Redesigning an antibody Fv against an Actinomycetes YCII-related domain-containing protein

Our target, a YCII-related domain-containing protein from Actinomycetes, or possibly one domain of it, had this sequence: MTARFAYFYLMGADTARIRSSARAHAEHWRTLALADYLGGPFGDRSGGLITFRADDVRDAERMVASDPFFLEGLLDSWTLKEWAVDGAPG

The starting antibody Fv was: VH: QVQLVQSGAEVKKPGSSVKVSCKTSGGTSLLYFVNWVRQAPGQGPEWMGRVNILVDYANYAQKFQGRITITADKSTSTAYMELSSLTSEDTAIYYCARFGNTSRSGSLAYWGQGTLVTVSS VL: QSVLTQPPSASGTPGQRVTISCSGSSSNIGNYPVNWYQHLPGTAPKLLMSSNNNRPSGVPARFSGSKSGTSASLAISGLRSEDEADYYCASRENNRVILVFGGGTKLTVL

A model of the two together, with the target as the first chain:
Amino acid sequence: MTARFAYFYLMGADTARIRSSARAHAEHWRTLALADYLGGPFGDRSGGLITFRADDVRDAERMVASDPFFLEGLLDSWTLKEWAVDGAPG
Amino acid sequence: QVQLVQSGAEVKKPGSSVKVSCKTSGGTSLLYFVNWVRQAPGQGPEWMGRVNILVDYANYAQKFQGRITITADKSTSTAYMELSSLTSEDTAIYYCARFGNTSRSGSLAYWGQGTLVTVSS
Amino acid sequence: QSVLTQPPSASGTPGQRVTISCSGSSSNIGNYPVNWYQHLPGTAPKLLMSSNNNRPSGVPARFSGSKSGTSASLAISGLRSEDEADYYCASRENNRVILVFGGGTKLTVL
């Protein structure tokens, strides 16, 4: 049984490099085709929330570590947590 | 607790290369970078680059672009920094270091013991 | 030249307050937190202050930090002989991947 993860991130100040990497960031997560995927930027574009299923924390960490935003130092902060969803449909 | 253990001191001739290792252990997350910083005698520290252990992805300081290669082996949790075309100006103590929590502050909380590289003819 | 500017030396007597300055630009200190390291020869650098004014566990309360605009300051109150060391400021630069350092300040306790 896979576990659920929540990845919360805030964007840094390098707007030019963020704009040039945004498509690659979106493509990274799209091509992973993760189960129970729900993700996107916040309404004010200050960052984003991505939730998904993965086999374990190591696997979830690898997915985040391969994100162009993470690799190129474009984030102000991030948090990745396994998420025990109350009342999850299963 | 996070620990970084580096390979031993080296004496090199001008024009050669050096490869320093940094084995990291401890901690609960693998979502981090190993940074390389050197300090030559009488000078301040100098950031050289970093690598993410999980995906073996590196970033380099412009000054070293073209003669530095930083790699990682996730199976041994070891990062490597190789510097080529050495000159006497590359004589320094080379450190690996990691951030303490999220990378927001940019604070290097964990340091290896340092590796002295001496370049002399 | 180091990217961040520090005085090469500072001094004080036991019990005094000493400050060490660090000057940068909008591409580093102006937009990113300042960190401070204490360095004793023969040992690895030690993180002394993070995020401008945050004291890591084990660092005495007599160490404090501040930042204004593109400048930062480390203050040591109640100076002690064991504070004799090299002190370096550091910050991120433009793209957050790069770290930049000061040239260091050698603190002598007279």

Let's begin with the site. It centred on the target's helical residues Glu61, Arg62, Val64, Ala65 and Phe70 to Glu72, ran through the Gly73 to Leu75 loop, and continued along a strand carrying Asp76, Trp78 and Leu80. Target Gly12 to Asp14 and Arg17 also formed part of it. The heavy chain mainly faced the helical portion, while light-chain CDR-L3 met the loops. Numbering runs sequentially along each chain, rather than by an antibody scheme.

Every structure and binding outcome here was computed, and none was measured. In each round, a script mutated the best design so far, which I'll call the parent sequence.

1. We began with heavy-chain N59R and R104K, which were predicted to render the binder far less potent than the parent sequence, and were dropped. Heavy-chain Asn59 had grazed target Leu71 and Glu72, while heavy-chain Arg104 formed a salt bridge with target Asp76. The variant could not be placed reliably. Lysine preserves the positive charge, so the bulky new arginine seemed the likelier problem.

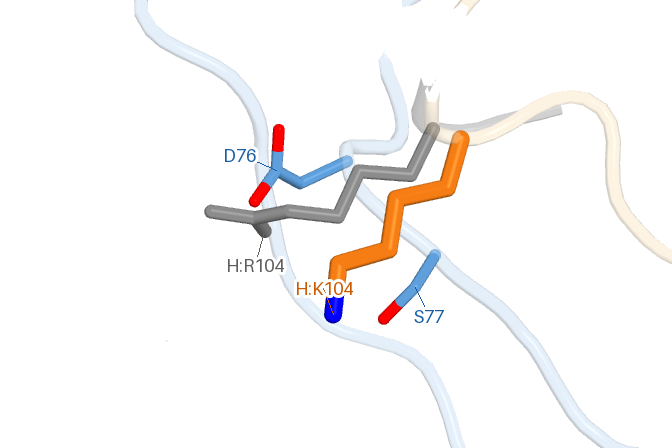
Heavy-chain R104K is laid onto the parent pose near target Asp76 and Ser77, with the old side chain gray, the new one orange and target residues blue. Here and below, any dashes link polar atoms that lie close in one sampled model; some don't hold up in repeat predictions, and the text doesn't count them.

2. Predicted affinity following heavy-chain F33Y and N59Y turned out far lower, and the parent sequence stayed. Heavy-chain Phe33 had rested against target Phe70. A hydroxyl might have been unwelcome in that hydrophobic contact, or a ring too large at heavy-chain position 59. Without a dependable structure, we could not tell which.

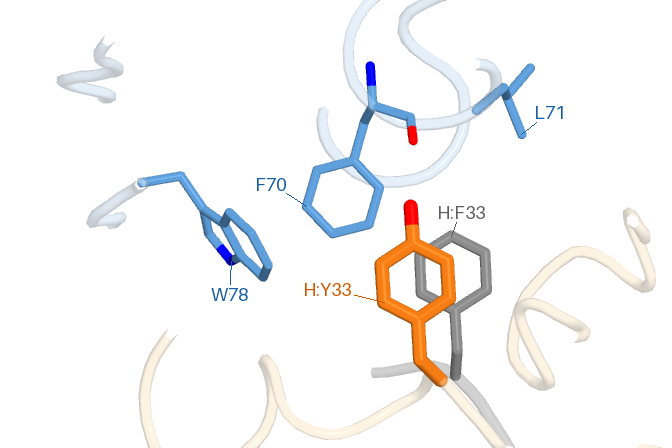
Heavy-chain F33Y is shown with target Phe70, Leu71 and Trp78.

3. The variant with heavy-chain Y57R and light-chain R96V, set against the parent sequence, was modelled as a far weaker binder and discarded. Heavy-chain Tyr57 had covered target Leu71 and hydrogen-bonded to target Glu72. Light-chain Arg96 had bonded to the target's Leu75 backbone and paired with its Asp76. Losing either set of interactions could explain why no convincing complex emerged.

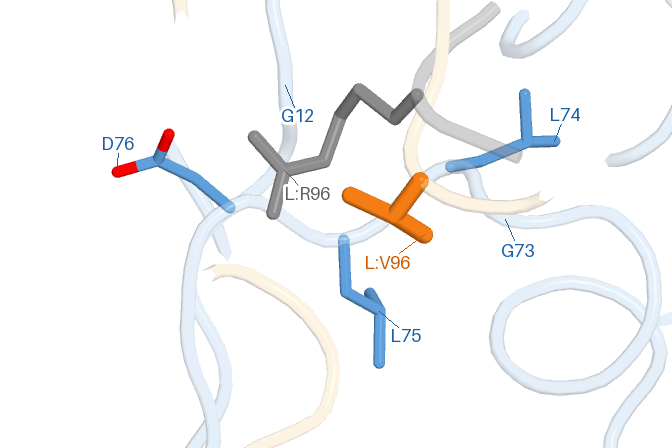
Light-chain R96V is shown with target Gly12 and Gly73 through Asp76.

4. In silico, affinity with heavy-chain L54S and light-chain N95I was on par with the parent sequence, which we retained. The serine gave up packing against target Glu61 and Ala65, and the isoleucine left target Arg17, only skimming target Asp14. Light-chain Arg96 also lost its salt bridge. New contacts may have compensated: heavy-chain Leu31 reached target Leu80, and heavy-chain Asn52 engaged target Ala65 and Phe70.

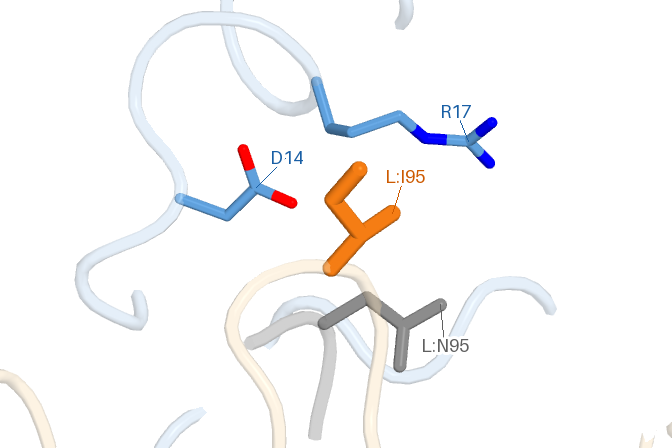
Light-chain N95I is shown with target Asp14 and Arg17.

5. With heavy-chain S103G and S105L present, the binder's hold was expected to tighten, and both entered the parent sequence. Neither serine had made a lasting contact. Now the leucine lay against target Gly73 and Trp78, with the glycine just reaching the strand. Light-chain Arg92 gained a bond to the target's Gly73 backbone, although heavy-chain Tyr57 lost its hydrogen bond. Covering the tryptophan with a hydrophobic side chain plausibly helped, as might glycine's flexibility.

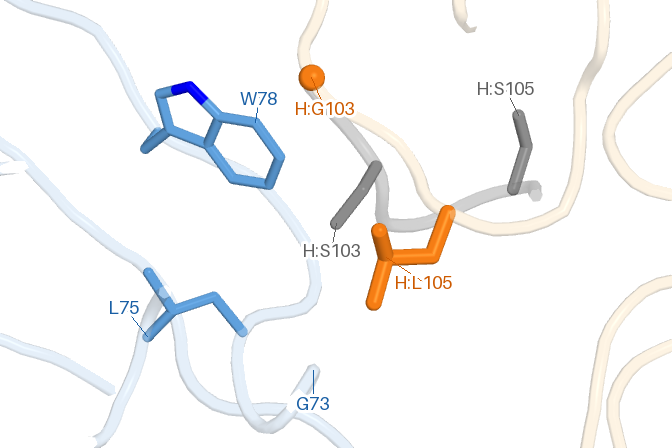
Heavy-chain S105L and S103G are shown near target Gly73, Leu75 and Trp78, with the old binder laid onto the new pose.

6. Our model suggested that heavy-chain L31R and N52W severely hindered recognition, so neither was kept. Heavy-chain Leu31 had nestled among target Glu61, Val64, Ala65, Phe70, Trp78 and Leu80, a largely hydrophobic pocket where burying a charge would probably be costly. Heavy-chain Asn52 had only brushed target Ala65 and Phe70, and tryptophan may have crowded that space. The variant's placement was too uncertain to check either idea.

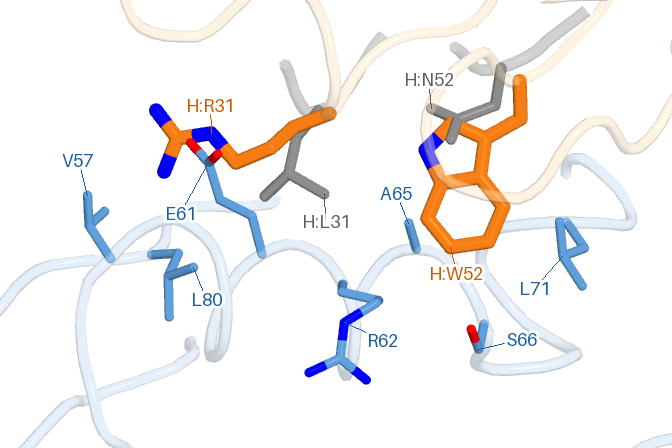
Heavy-chain L31R and N52W are laid onto the parent pose near target Glu61, Ala65, Leu71 and Leu80.

7. Heavy-chain L105M with light-chain R96W was predicted to make the binder less potent, and was set aside. Light-chain Arg96 by now sat near the like-charged target Arg17, whereas tryptophan made hydrogen bonds to target Gly73, Leu75 and Asp76. But the pose shifted. The methionine met target Phe70 instead of Gly73 and Trp78, and heavy-chain CDR-H1 lost backbone bonds to target Arg58 and Glu61. Those losses apparently outweighed the local gains.

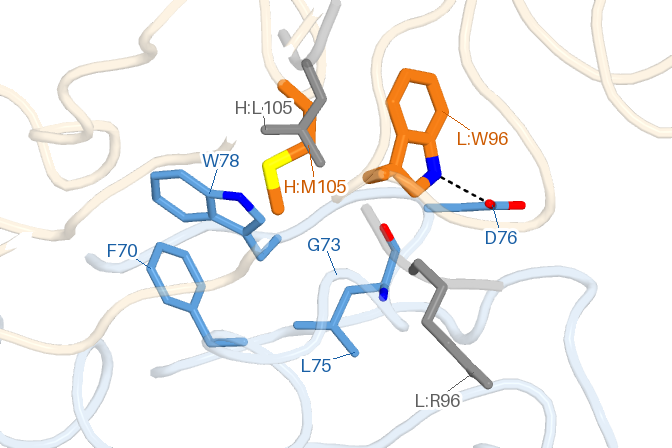
Light-chain R96W and heavy-chain L105M are shown near target Phe70, Gly73, Asp76 and Trp78, with the old binder laid onto the new pose.

8. Computed affinity after heavy-chain S29T and light-chain R96G came out far lower, leaving the parent sequence unchanged. No trustworthy complex was found. Threonine's extra methyl might have disturbed the hydrogen bond from heavy-chain Ser29 to target Glu61, or glycine might have loosened CDR-L3. Contacts alone did not explain this, since removing a positive charge near target Arg17 looked harmless.

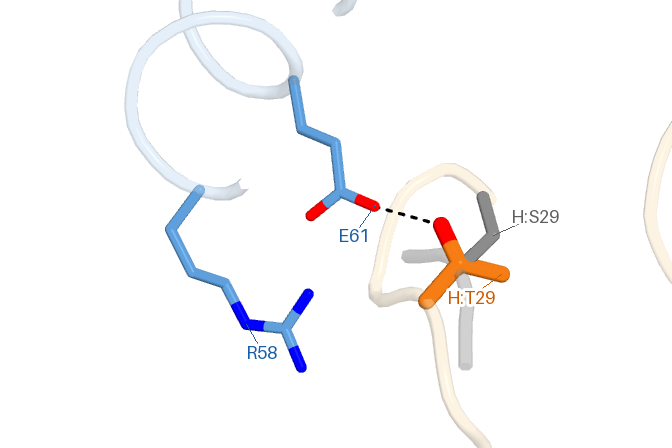
Heavy-chain S29T is shown with target Arg58 and Glu61.

9. The variant carrying heavy-chain R104K and light-chain V97N was a stronger predicted binder and became the parent sequence. Lysine preserved the salt bridge to target Asp76, while asparagine gave up valine's contact with target Glu72. Elsewhere, heavy-chain Tyr57 regained its bond to that glutamate, and light-chain Asn31 and Tyr32 engaged target Ala13. The benefit may therefore have been indirect, and neither mutation could claim it alone.

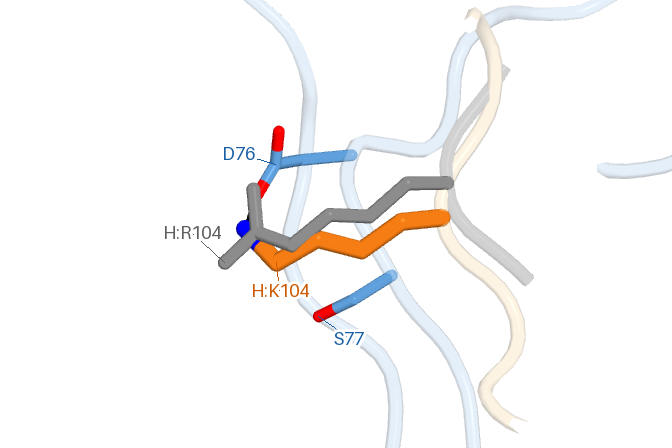
Heavy-chain R104K is shown with target Asp76 and Ser77.

10. In silico, affinity with heavy-chain L30A and L31Y declined steeply, and both were rejected. Heavy-chain Leu30 had leaned on target Arg58, with its backbone bonded to target Glu61. Alanine could still offer that backbone, whereas tyrosine was perhaps too large and polar for the pocket around heavy-chain Leu31. That remained an inference, because the variant had no well-defined binding mode.

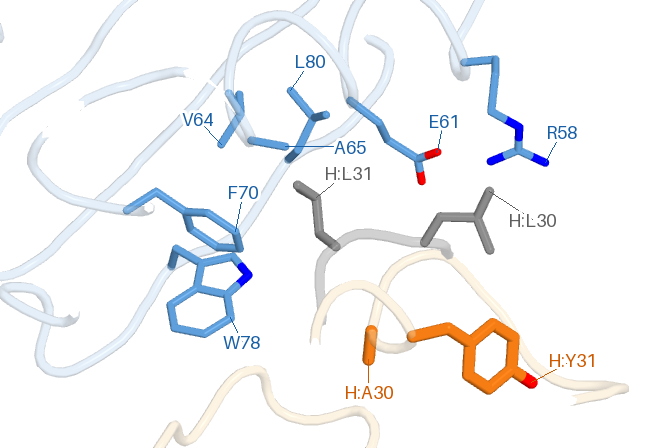
Heavy-chain L31Y and L30A are laid onto the parent pose near target Arg58, Glu61, Val64, Phe70 and Trp78.

11. Given heavy-chain N101D and light-chain N31S, the binder's grip was expected to hold about steady, so the parent sequence stood. Heavy-chain position 101 had no persistent target contact with either side chain. The light-chain serine only grazed target Ala13, where asparagine had packed, suggesting that this contact contributed little.

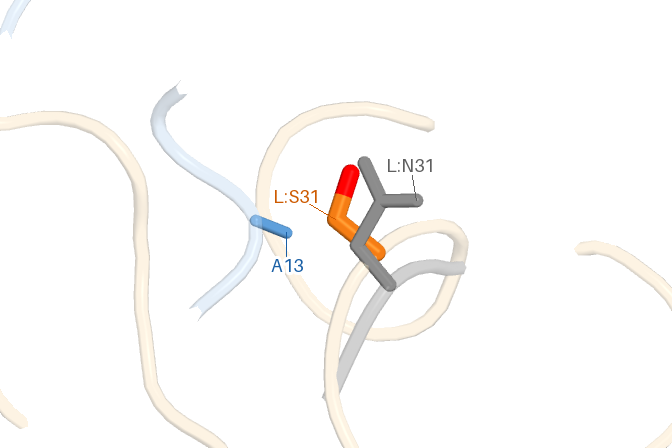
Light-chain N31S is shown with target Ala13.

12. Our model indicated that heavy-chain Y57I and N59Y greatly impaired recognition, and we kept neither. Heavy-chain Tyr57 had lain over target Leu71 and bonded to target Glu72, while heavy-chain Asn59 by now bonded to that leucine's backbone. Isoleucine has no hydroxyl, and tyrosine could hardly reproduce asparagine's short reach. Either change might account for the lack of a credible complex.

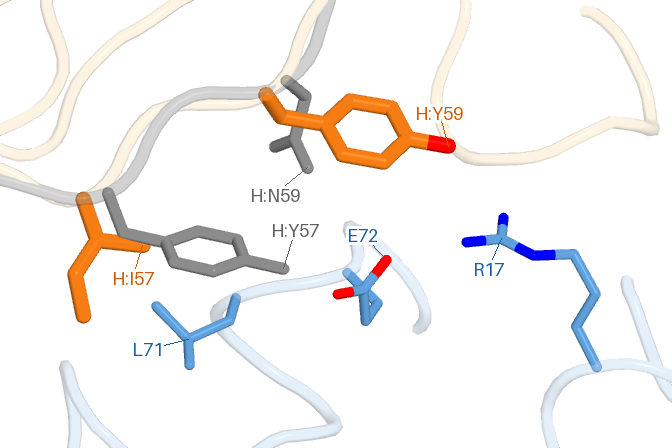
Heavy-chain N59Y and Y57I are laid onto the parent pose near target Arg17, Leu71 and Glu72.

13. Heavy-chain L30S and light-chain I98A were predicted to render the binder more potent, and both were carried forward. The serine lost leucine's packing against target Arg58 but retained the backbone bond to target Glu61, so a large side chain seemed dispensable there. Light-chain position 98 made no consistent target contact before or after. The contacts left the gain unexplained.

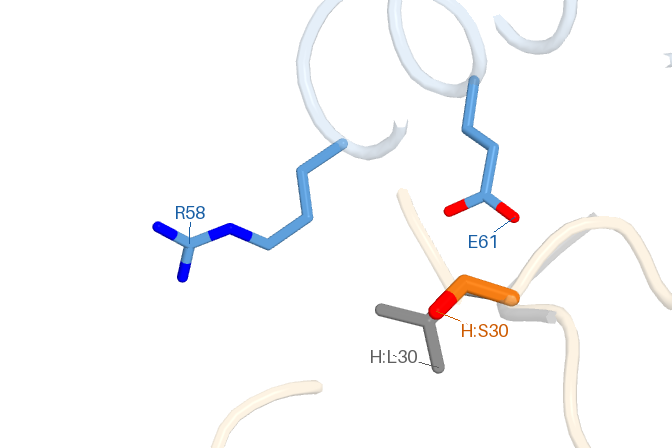
Heavy-chain L30S is shown with target Arg58 and Glu61.

14. Modelled affinity following heavy-chain L54N and light-chain R92L turned out far lower, and the pair was dropped. Heavy-chain Leu54 had covered target Glu61, Arg62 and Ala65. Light-chain Arg92 had bonded to the backbone of target Gly73 and Leu75, which a leucine side chain cannot do. The variant's structure was unreliable, but round 4 had tolerated a polar residue at heavy-chain position 54, making the lost arginine the stronger suspect.

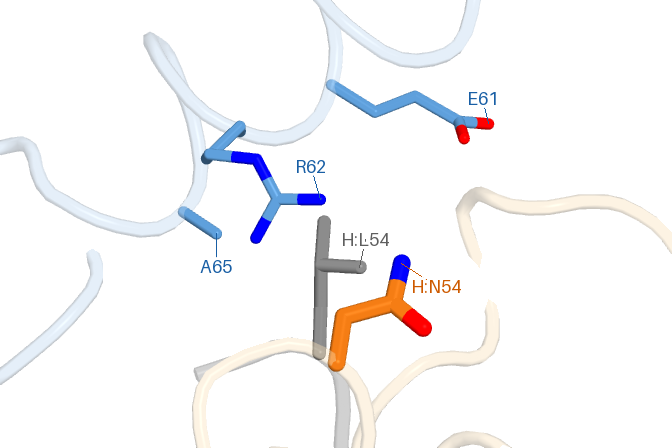
Heavy-chain L54N is laid onto the parent pose near target Glu61, Arg62 and Ala65.

15. The heavy-chain L54S and Y57G variant, set against the parent sequence, was a far weaker predicted binder and went no further. It found no settled position on the target. We had seen this serine tolerated in an earlier background, so suspicion fell on glycine, which removed both the ring against target Leu71 and the hydroxyl serving target Glu72.

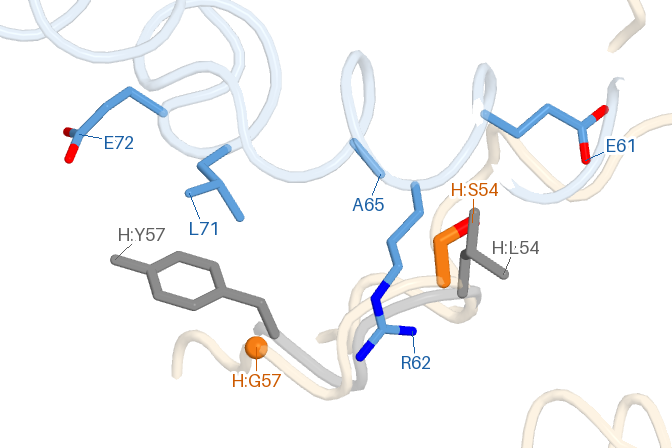
Heavy-chain L54S and Y57G are shown with target Glu61, Arg62, Ala65, Leu71 and Glu72.

16. In silico, affinity with heavy-chain N52A and light-chain P33A improved, giving us a new parent sequence. Heavy-chain Ala52 surrendered asparagine's bond to the target's Ala65 backbone and most of its contact with target Phe70. Light-chain position 33 had no stable target contact either way, but light-chain Asn94 gained a bond to the target's Asp14 backbone. Perhaps the smaller residues let the loops settle differently.

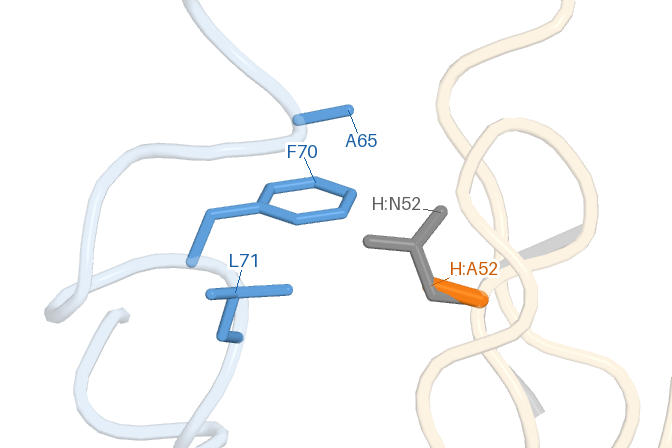
Heavy-chain N52A is shown with target Ala65, Phe70 and Leu71.

17. With heavy-chain F99T and N101D plus light-chain N31S, the binder's hold was expected to tighten, and all three were kept. The threonine only brushed target Trp78, where phenylalanine had packed. The aspartate and serine behaved as in round 11, and light-chain Asn97 gained a bond to the target's Glu72 backbone. That earlier neutral result pointed toward heavy-chain F99T, although the parent sequence had since changed, and its reduced contact offered no clear explanation.

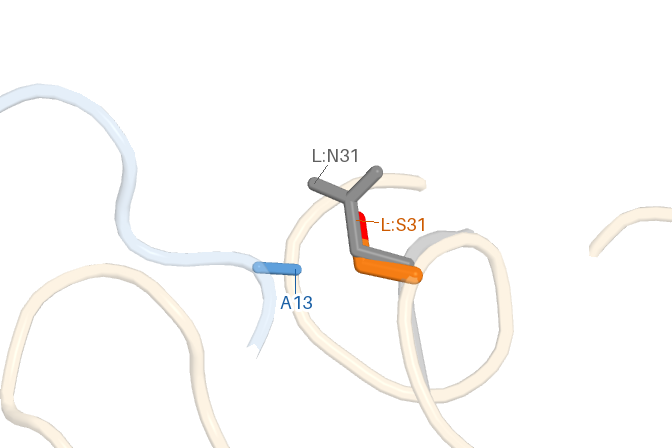
Light-chain N31S is shown beside target Ala13.

Round 17 gave us the best design overall, predicted to bind far better than the start. It carried heavy-chain L30S, N52A, F99T, N101D, S103G, R104K and S105L, with light-chain N31S, P33A, V97N and I98A, and its interface was modelled with confidence.

Its sequence was: VH: QVQLVQSGAEVKKPGSSVKVSCKTSGGTSSLYFVNWVRQAPGQGPEWMGRVAILVDYANYAQKFQGRITITADKSTSTAYMELSSLTSEDTAIYYCARTGDTGKLGSLAYWGQGTLVTVSS VL: QSVLTQPPSASGTPGQRVTISCSGSSSNIGSYAVNWYQHLPGTAPKLLMSSNNNRPSGVPARFSGSKSGTSASLAISGLRSEDEADYYCASRENNRNALVFGGGTKLTVL

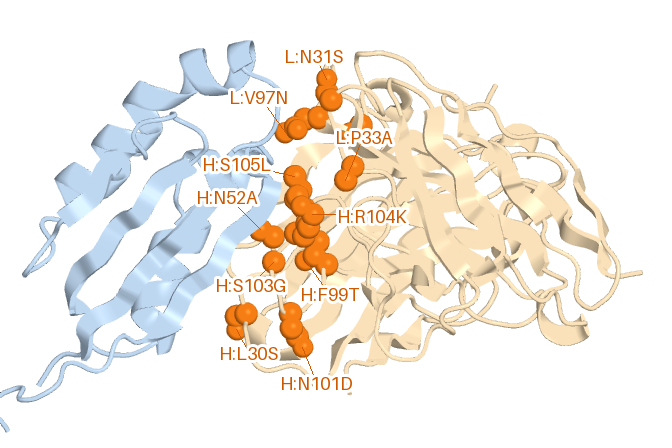
The whole final complex is shown with the target pale blue, the binder pale orange and side chains that differ from the start as orange spheres.

So what does this target want from a binder? The predictions favored a hydrophobic centre: heavy-chain Leu31 in the pocket formed by target Val64, Ala65, Phe70, Trp78 and Leu80, heavy-chain Phe33 against the two aromatic rings, and heavy-chain Leu105 over target Gly73 and Trp78. Alongside, they favored an aromatic hydrogen-bond donor, heavy-chain Tyr57, at target Leu71 and Glu72.

Around that centre they favored well-placed polar groups. Small heavy-chain residues Ser29 and Ser30 met target Glu61, and a positive charge at heavy-chain position 104 met target Asp76. Heavy-chain Gly103 and Leu105 paired backbone to backbone with the target's strand. Heavy-chain Asn59 and light-chain Tyr32, Arg92, Asn94 and Asn97 all bonded to the target's backbone.

The predictions disfavored charged or aromatic replacements for heavy-chain Leu31, bulk at heavy-chain position 59, and the loss of heavy-chain Tyr57 or light-chain Arg92 or Arg96, though each warning came from paired mutations. Finally, they did not always reward more contact: smaller residues at heavy-chain positions 30, 52 and 99 each accompanied a gain in predicted binding.